# A nanobody against an anti-sigma factor antagonist

A helix-borne serine, offering both its hydroxyl and its backbone for hydrogen bonding beside a patch of nonpolar side chains, marks the site studied here. It belongs to an anti-sigma factor antagonist from Spirochaetota, and the binder is a nanobody. All structures and changes in binding are computed, and none has been checked by experiment.

Target sequence: MQIATYEKEGTLIINIIGEVDLYNAPKIKEVINDTIKKNFTKFIINMNEVTYIDSTGIGSLIFARQTILAAKGSLRLINIKDSVKKIFELTKLNNFFTIYNSESEAIASFSK

Starting nanobody: EVQLVESGGGLVQAGGSLRLSCVASGITLSRGLNAWYRQPPGNERDWVATIIDDFTKYADSVKGRFTVSRDNAKNTLYLQMNSLEPEDTATYYCWDLDYLIWGQGTLVTVSS

Predicted structure:
Amino acid sequence: MQIATYEKEGTLIINIIGEVDLYNAPKIKEVINDTIKKNFTKFIINMNEVTYIDSTGIGSLIFARQTILAAKGSLRLINIKDSVKKIFELTKLNNFFTIYNSESEAIASFSK
Amino acid sequence: EVQLVESGGGLVQAGGSLRLSCVASGITLSRGLNAWYRQPPGNERDWVATIIDDFTKYADSVKGRFTVSRDNAKNTLYLQMNSLEPEDTATYYCWDLDYLIWGQGTLVTVSS
Repeated sequence: MQIATYEKEGTLIINIIGEVDLYNAPKIKEVINDTIKKNFTKFIINMNEVTYIDSTGIGSLIFARQTILAAKGSLRLINIKDSVKKIFELTKLNNFFTIYNSESEAIASFSK
Repeated sequence: EVQLVESGGGLVQAGGSLRLSCVASGITLSRGLNAWYRQPPGNERDWVATIIDDFTKYADSVKGRFTVSRDNAKNTLYLQMNSLEPEDTATYYCWDLDYLIWGQGTLVTVSS
């Protein structure tokens, strides 16, 4: 798993690449905690290149959402694909997260 | 053998309570995403509740009446069902995300 971040229009974009599991999910938590200390309030996690996610990976996304909300921020997920999308639908997490199909849609959502 | 076994179903009067158990063998539930589903007679299997770590989520129809919990020492998932209604009549199944495994089900009948 690799994580790349960049900022666009005051929003922190977090790109996750590969599998999200027990061994690498803590890295997501670390990035969230560090970036909240830098006073970001608008977050996008890009799932376009996430190939697999297990229970620990899902737990890290829930942690991210709850941590960002506690800091009065907002989280969007984008580009949830194929098998990961099916897991979200089966577990009803697709209604727990705010999900868009593109970065531009997610950025626009913060103005609403 | 990897197995989930539900128990605790039975006949109960409307307004009554039941606690369902789901005992896991061959897998450990402590970090997993687990869910309860139910299948009313002649209908499709519907989602009831999800648990992962301290996070729980419920279907609107059972919210406030049902509580999902887990006892890691007993490797057991629970569904506490209070204020039961005839519409809660169904076969109840537990499910584990990481192993994609279902239990065999336990029948709950709620009479008026």

Numbering runs sequentially along each chain and follows no antibody scheme. Each mutant is made from, and compared with, the template: the best design so far.

## 1. Arg31Ser

Computationally, the nanobody carrying Arg31Ser binds about as well as the template, which is retained. Arg31, in CDR1, only grazes target Leu22 and Ser55, and serine keeps a marginal contact with Ser55. The long, charged side chain apparently contributes little.

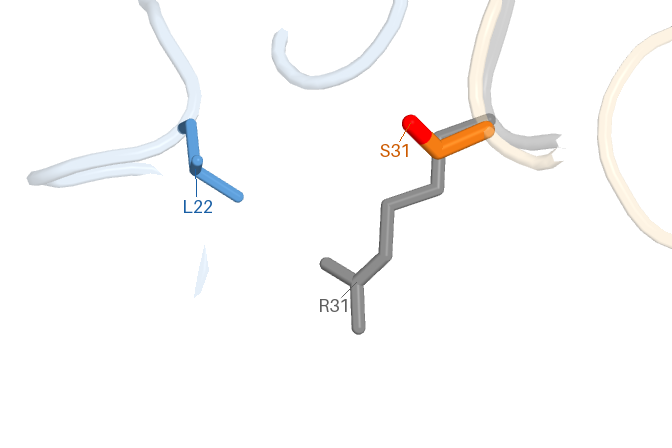
Arg31Ser near target Leu22, with the old side chain in gray, the new one in orange and the target in blue. Here and below, any dashes link polar atoms that lie close in one sampled model; the discussion ignores those that don't recur across predictions.

## 2. Ile52Arg

The affinity of the Ile52Arg mutant probably sinks far below the template's. Ile52, in CDR2, rests against target Ser55 and Ile58, whereas the mutant cannot be placed reliably. A long, charged side chain plausibly fits poorly against this partly nonpolar helix surface.

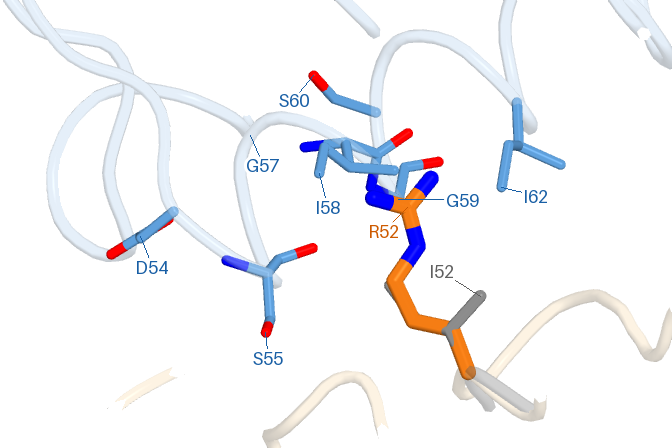
Ile52Arg laid onto the template's pose, with target residues including Ser55, Ile58 and Ile62.

## 3. Leu97His

Leu97His is likely detrimental to binding. In the template, Leu97 of CDR3 makes a hydrophobic contact with target Ile87. The histidine's contacts are uncertain, but its polar ring is presumably a poorer partner for an aliphatic side chain.

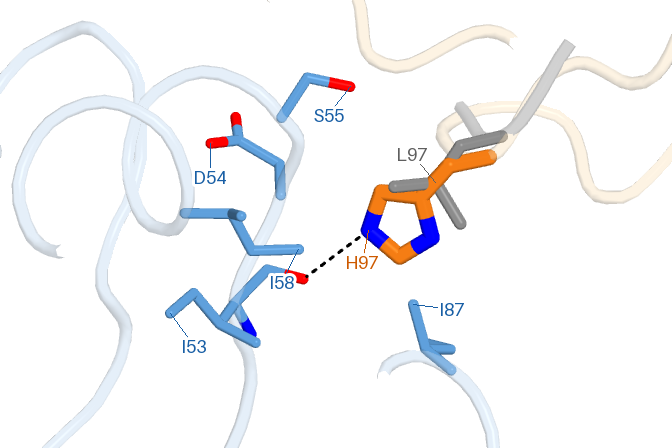
Leu97His with target Ile53, Asp54, Ser55, Ile58 and Ile87.

## 4. Leu33Gln

With Leu33Gln, the nanobody is predicted to rank far below the template. Leu33, in CDR1, hydrogen-bonds through its backbone to target Ser55 and lies against Ile58 and Thr91. No dependable pose emerges for the mutant. Glutamine could still make the backbone bond, which suggests that the loss comes from putting an amide where nonpolar packing is needed.

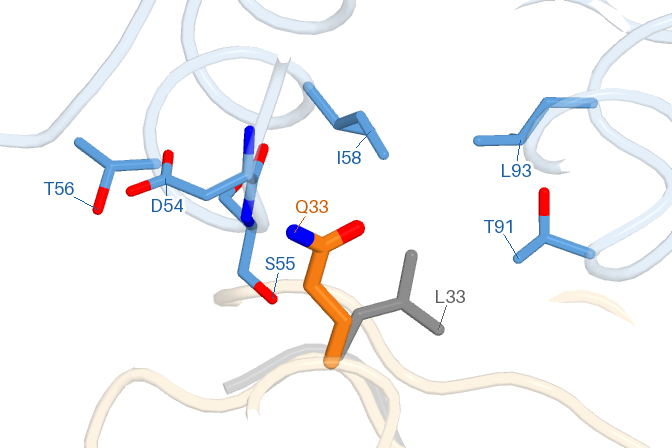
Leu33Gln laid onto the template's pose, with target residues including Ser55, Ile58 and Thr91.

## 5. Phe55Gly

The computed effect of Phe55Gly on binding is unfavorable. The nanobody's Phe55, in CDR2, sets its ring against target Ile62, Leu93 and Phe96. The mutant's placement is unresolved, but glycine has no side chain to cover this hydrophobic cluster and may also loosen the loop.

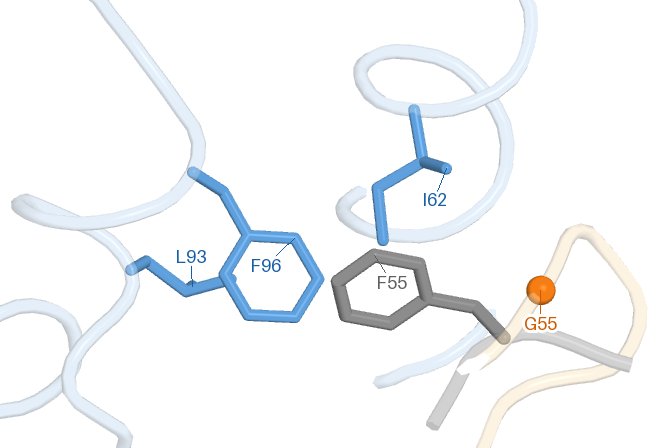
Phe55Gly with target Ile62, Leu93 and Phe96.

## 6. Asp98Tyr

The sequence containing Asp98Tyr is predicted to bind far more loosely. Asp98, in CDR3, hydrogen-bonds to both the backbone and the side chain of target Ser55. The mutant has no well-defined pose, and a bulky phenol is unlikely to reproduce the paired bonds of a compact carboxylate.

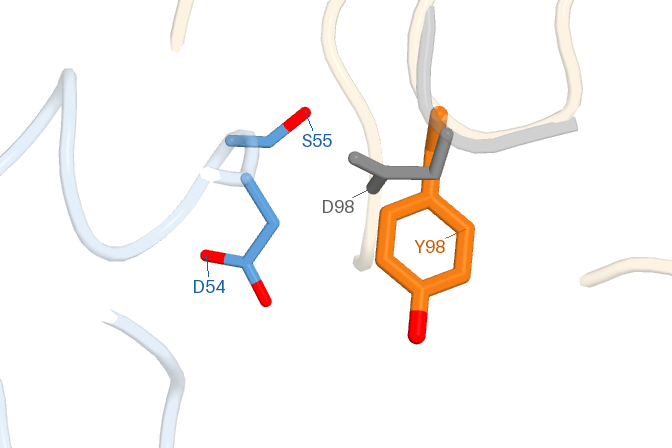
Asp98Tyr laid onto the template's pose, with target Asp54 and Ser55.

## 7. Asp98Glu

In the calculations, the nanobody carrying Asp98Glu binds less well than the template. Glutamate keeps the carboxylate but adds a methylene. Its contacts cannot be assigned, although the extra length may carry the charged group out of register with target Ser55.

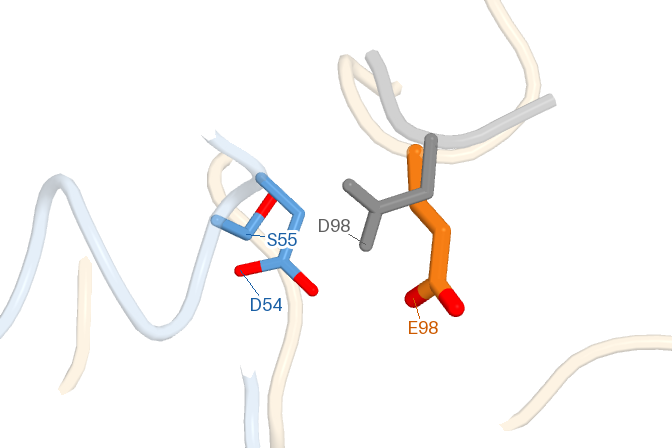
Asp98Glu with target Asp54 and Ser55.

## 8. Phe55Met+Lys57Val

The predicted affinity of Phe55Met+Lys57Val falls below the template's. Both original CDR2 residues touch target Phe96, and the phenylalanine also reaches Ile62 and Leu93. Losing the ring or shortening residue 57 could weaken this packing, but the pose is uncertain and neither substitution is tested alone.

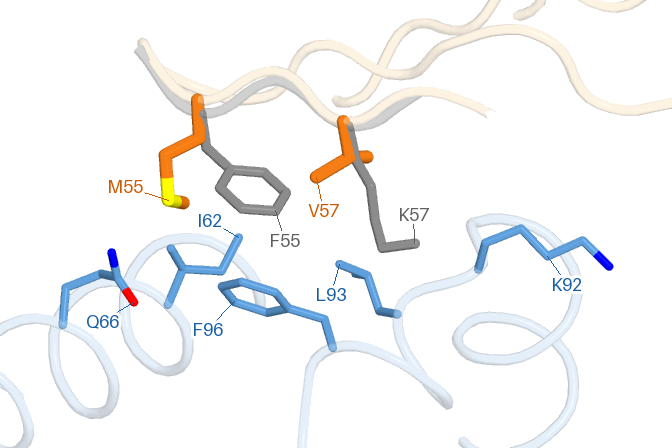
Phe55Met+Lys57Val laid onto the template's pose, with target residues including Ile62, Leu93 and Phe96.

## 9. Arg31Val

Arg31Val is expected to be neutral for binding, and the template stays as it is. Like serine, valine gives up the faint contact with target Leu22 and just brushes Ser55. Charged, polar and nonpolar residues fare alike here, as befits a peripheral position.

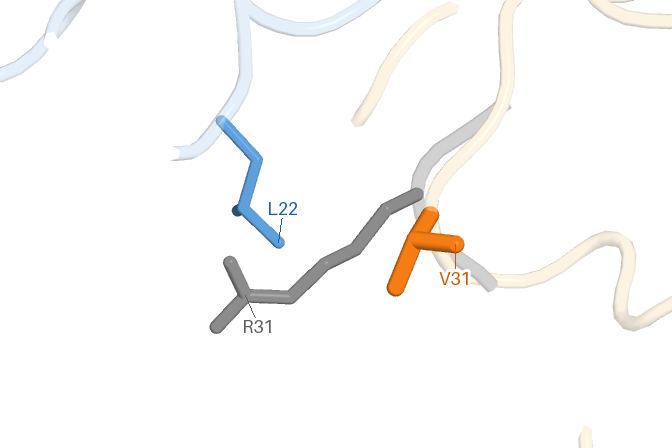
Arg31Val with target Leu22.

## 10. Asp98Gln

With Asp98Gln, the nanobody likely ranks far below the template as a binder. The aspartate's bonds to target Ser55 give way to no clear arrangement. Glutamine has the length of glutamate without the charge, so its larger penalty suggests that the carboxylate itself matters.

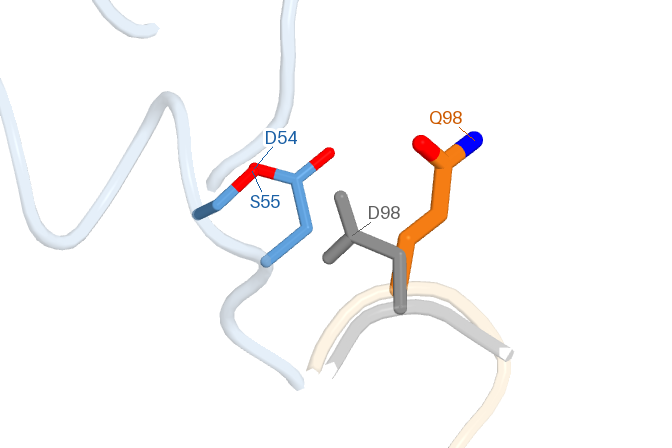
Asp98Gln with target Asp54 and Ser55.

## 11. Asp98Trp

The modelled effect of Asp98Trp on binding is strongly unfavorable. The mutant cannot be positioned with confidence. An indole lacks the acceptor oxygens that aspartate presents to target Ser55, and its bulk may crowd the site.

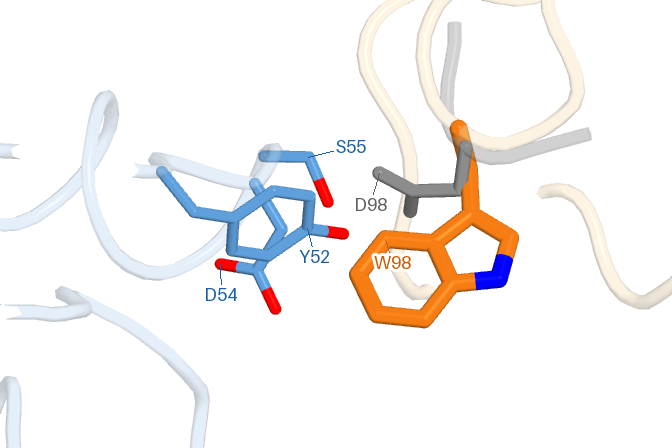
Asp98Trp with target Tyr52, Asp54 and Ser55.

## 12. Leu33Pro

The sequence containing Leu33Pro is computed to bind much more weakly. Proline has no backbone NH and restricts the loop, so it may disrupt the hydrogen bond to target Ser55 as well as leucine's packing against Ile58 and Thr91. No trustworthy pose is available to separate these effects.

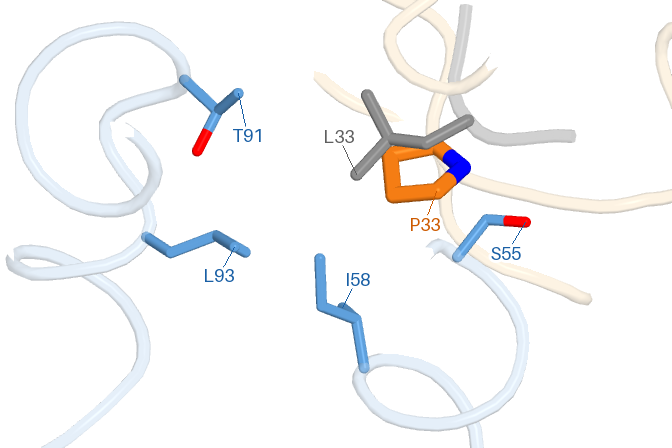
Leu33Pro with target Ser55, Ile58, Thr91 and Leu93.

## 13. Ile52Leu

Computationally, the nanobody carrying Ile52Leu binds better, and it becomes the template. Leucine meets the same target residues as isoleucine, Ser55 and Ile58, so the contacts alone do not explain the gain. Moving the branch one carbon outward may improve the fit while preserving the nonpolar character that arginine lacks.

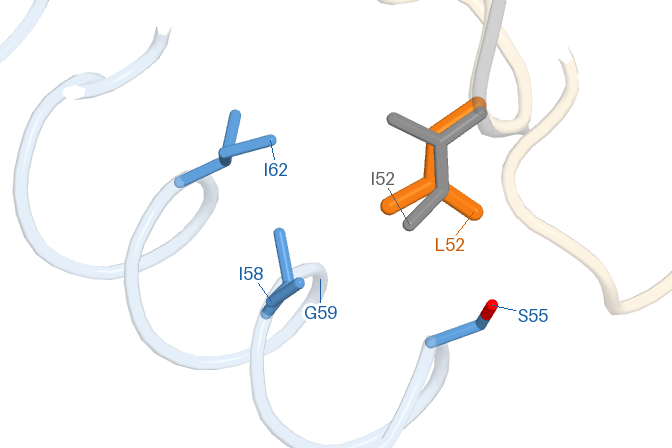
Ile52Leu with target Ser55, Ile58, Gly59 and Ile62.

## 14. Leu33Lys+Leu52Asn

The affinity of Leu33Lys+Leu52Asn is predicted to drop far below that of the new template. Both leucines lean on target Ile58, and their polar replacements yield no settled pose. The result agrees with the earlier polar substitutions at these positions, although the loss cannot be apportioned between the two.

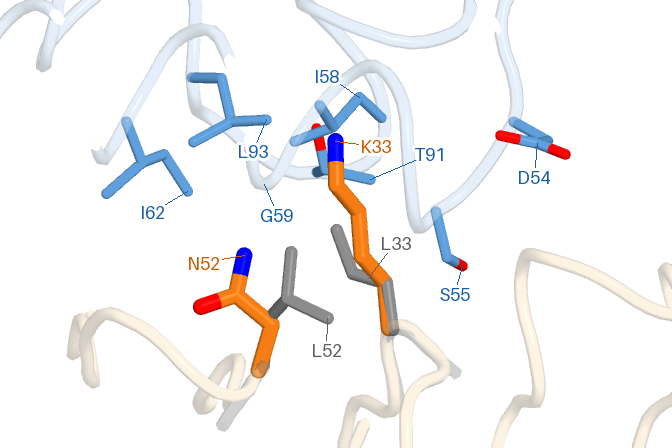
Leu33Lys+Leu52Asn laid onto the template's pose, with target residues including Ser55, Ile58 and Thr91.

## 15. Lys57Leu

Lys57Leu is predicted to be highly beneficial for binding and joins Leu52 in the template. Residue 57 of CDR2 contacts target Phe96 both before and after the substitution. Leucine probably suits that ring better because it offers a branched hydrocarbon surface with no charge to keep solvated.

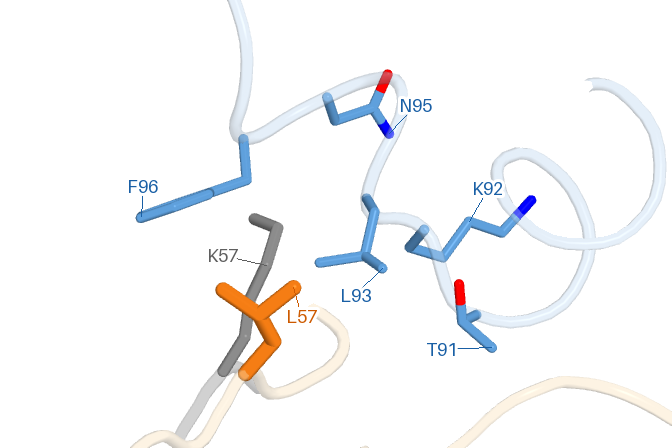
Lys57Leu with target residues including Lys92, Leu93 and Phe96.

## 16. Thr56Ile+Leu100Asp

With Thr56Ile+Leu100Asp, the nanobody likely ranks above the template, and both substitutions are carried forward. Neither residue 56 in CDR2 nor residue 100 in CDR3 touches the target consistently, before or after. The contacts leave the gain unexplained, and neither substitution can be credited alone.

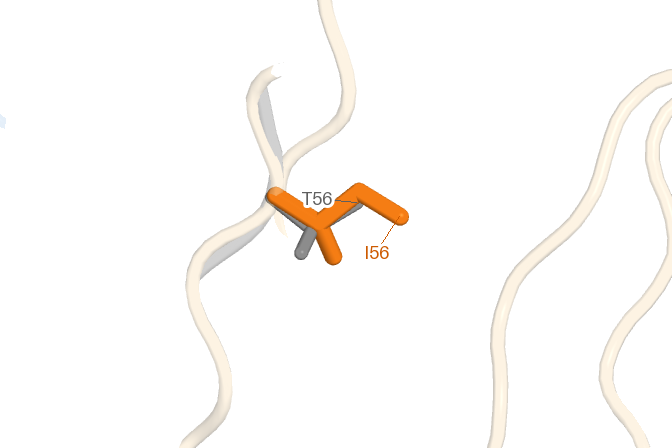
Thr56Ile, with no target residue close enough to be drawn.

## 17. Thr50Val

The computed effect of Thr50Val on binding is strongly unfavorable, and the template is kept. Thr50, in CDR2, hydrogen-bonds to the backbone of target Thr91, whereas valine merely rests against that residue. Because the two side chains have nearly the same shape, the missing hydroxyl is the probable cause.

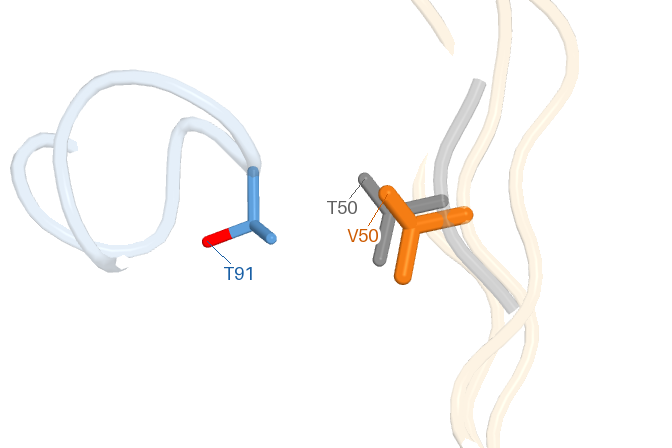
Thr50Val with target Thr91.

## What the target asks of a binder

The best design carries Ile52Leu+Thr56Ile+Lys57Leu+Leu100Asp. It is predicted to bind far better than the starting nanobody, and its interface is modelled with confidence.

Final nanobody: EVQLVESGGGLVQAGGSLRLSCVASGITLSRGLNAWYRQPPGNERDWVATILDDFILYADSVKGRFTVSRDNAKNTLYLQMNSLEPEDTATYYCWDLDYDIWGQGTLVTVSS

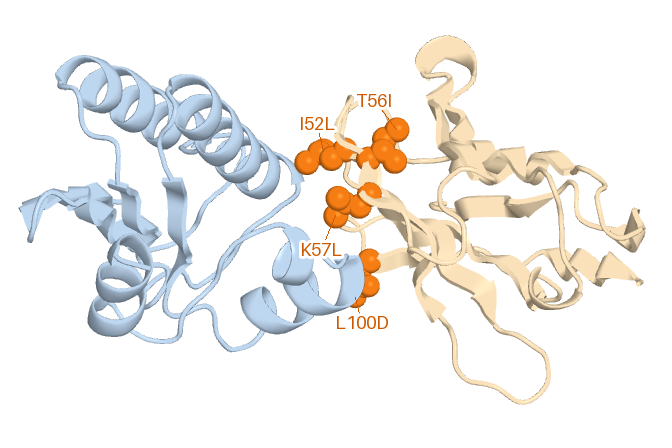
The final complex, with the target in pale blue, the nanobody in pale orange and the side chains that differ from the start as orange spheres.

The predictions favor precise hydrogen bonds alongside hydrophobic packing. On the polar side, they call for aspartate at nanobody position 98 to engage target Ser55, despite the like charge of target Asp54 nearby, and for threonine at position 50 to bond to the backbone of target Thr91.

On the nonpolar side, they favor leucines at nanobody positions 33 and 52 against target Ile58, phenylalanine at 55 across Ile62, Leu93 and Phe96, leucine at 57 against Phe96, and leucine at 97 against Ile87. The nanobody's Tyr37, Trp47 and Trp95 complete the modelled interface along target Leu90 to Lys92, although no mutant tests them. Position 31 tolerates both replacements tried, and Ile56 and Asp100 are favored as a pair without steady contact.

The changes to avoid, on these predictions, are polar or charged residues at the hydrophobic contacts, proline at 33, loss of the ring at 55, loss of the hydroxyl at 50, and a longer or uncharged side chain at 98.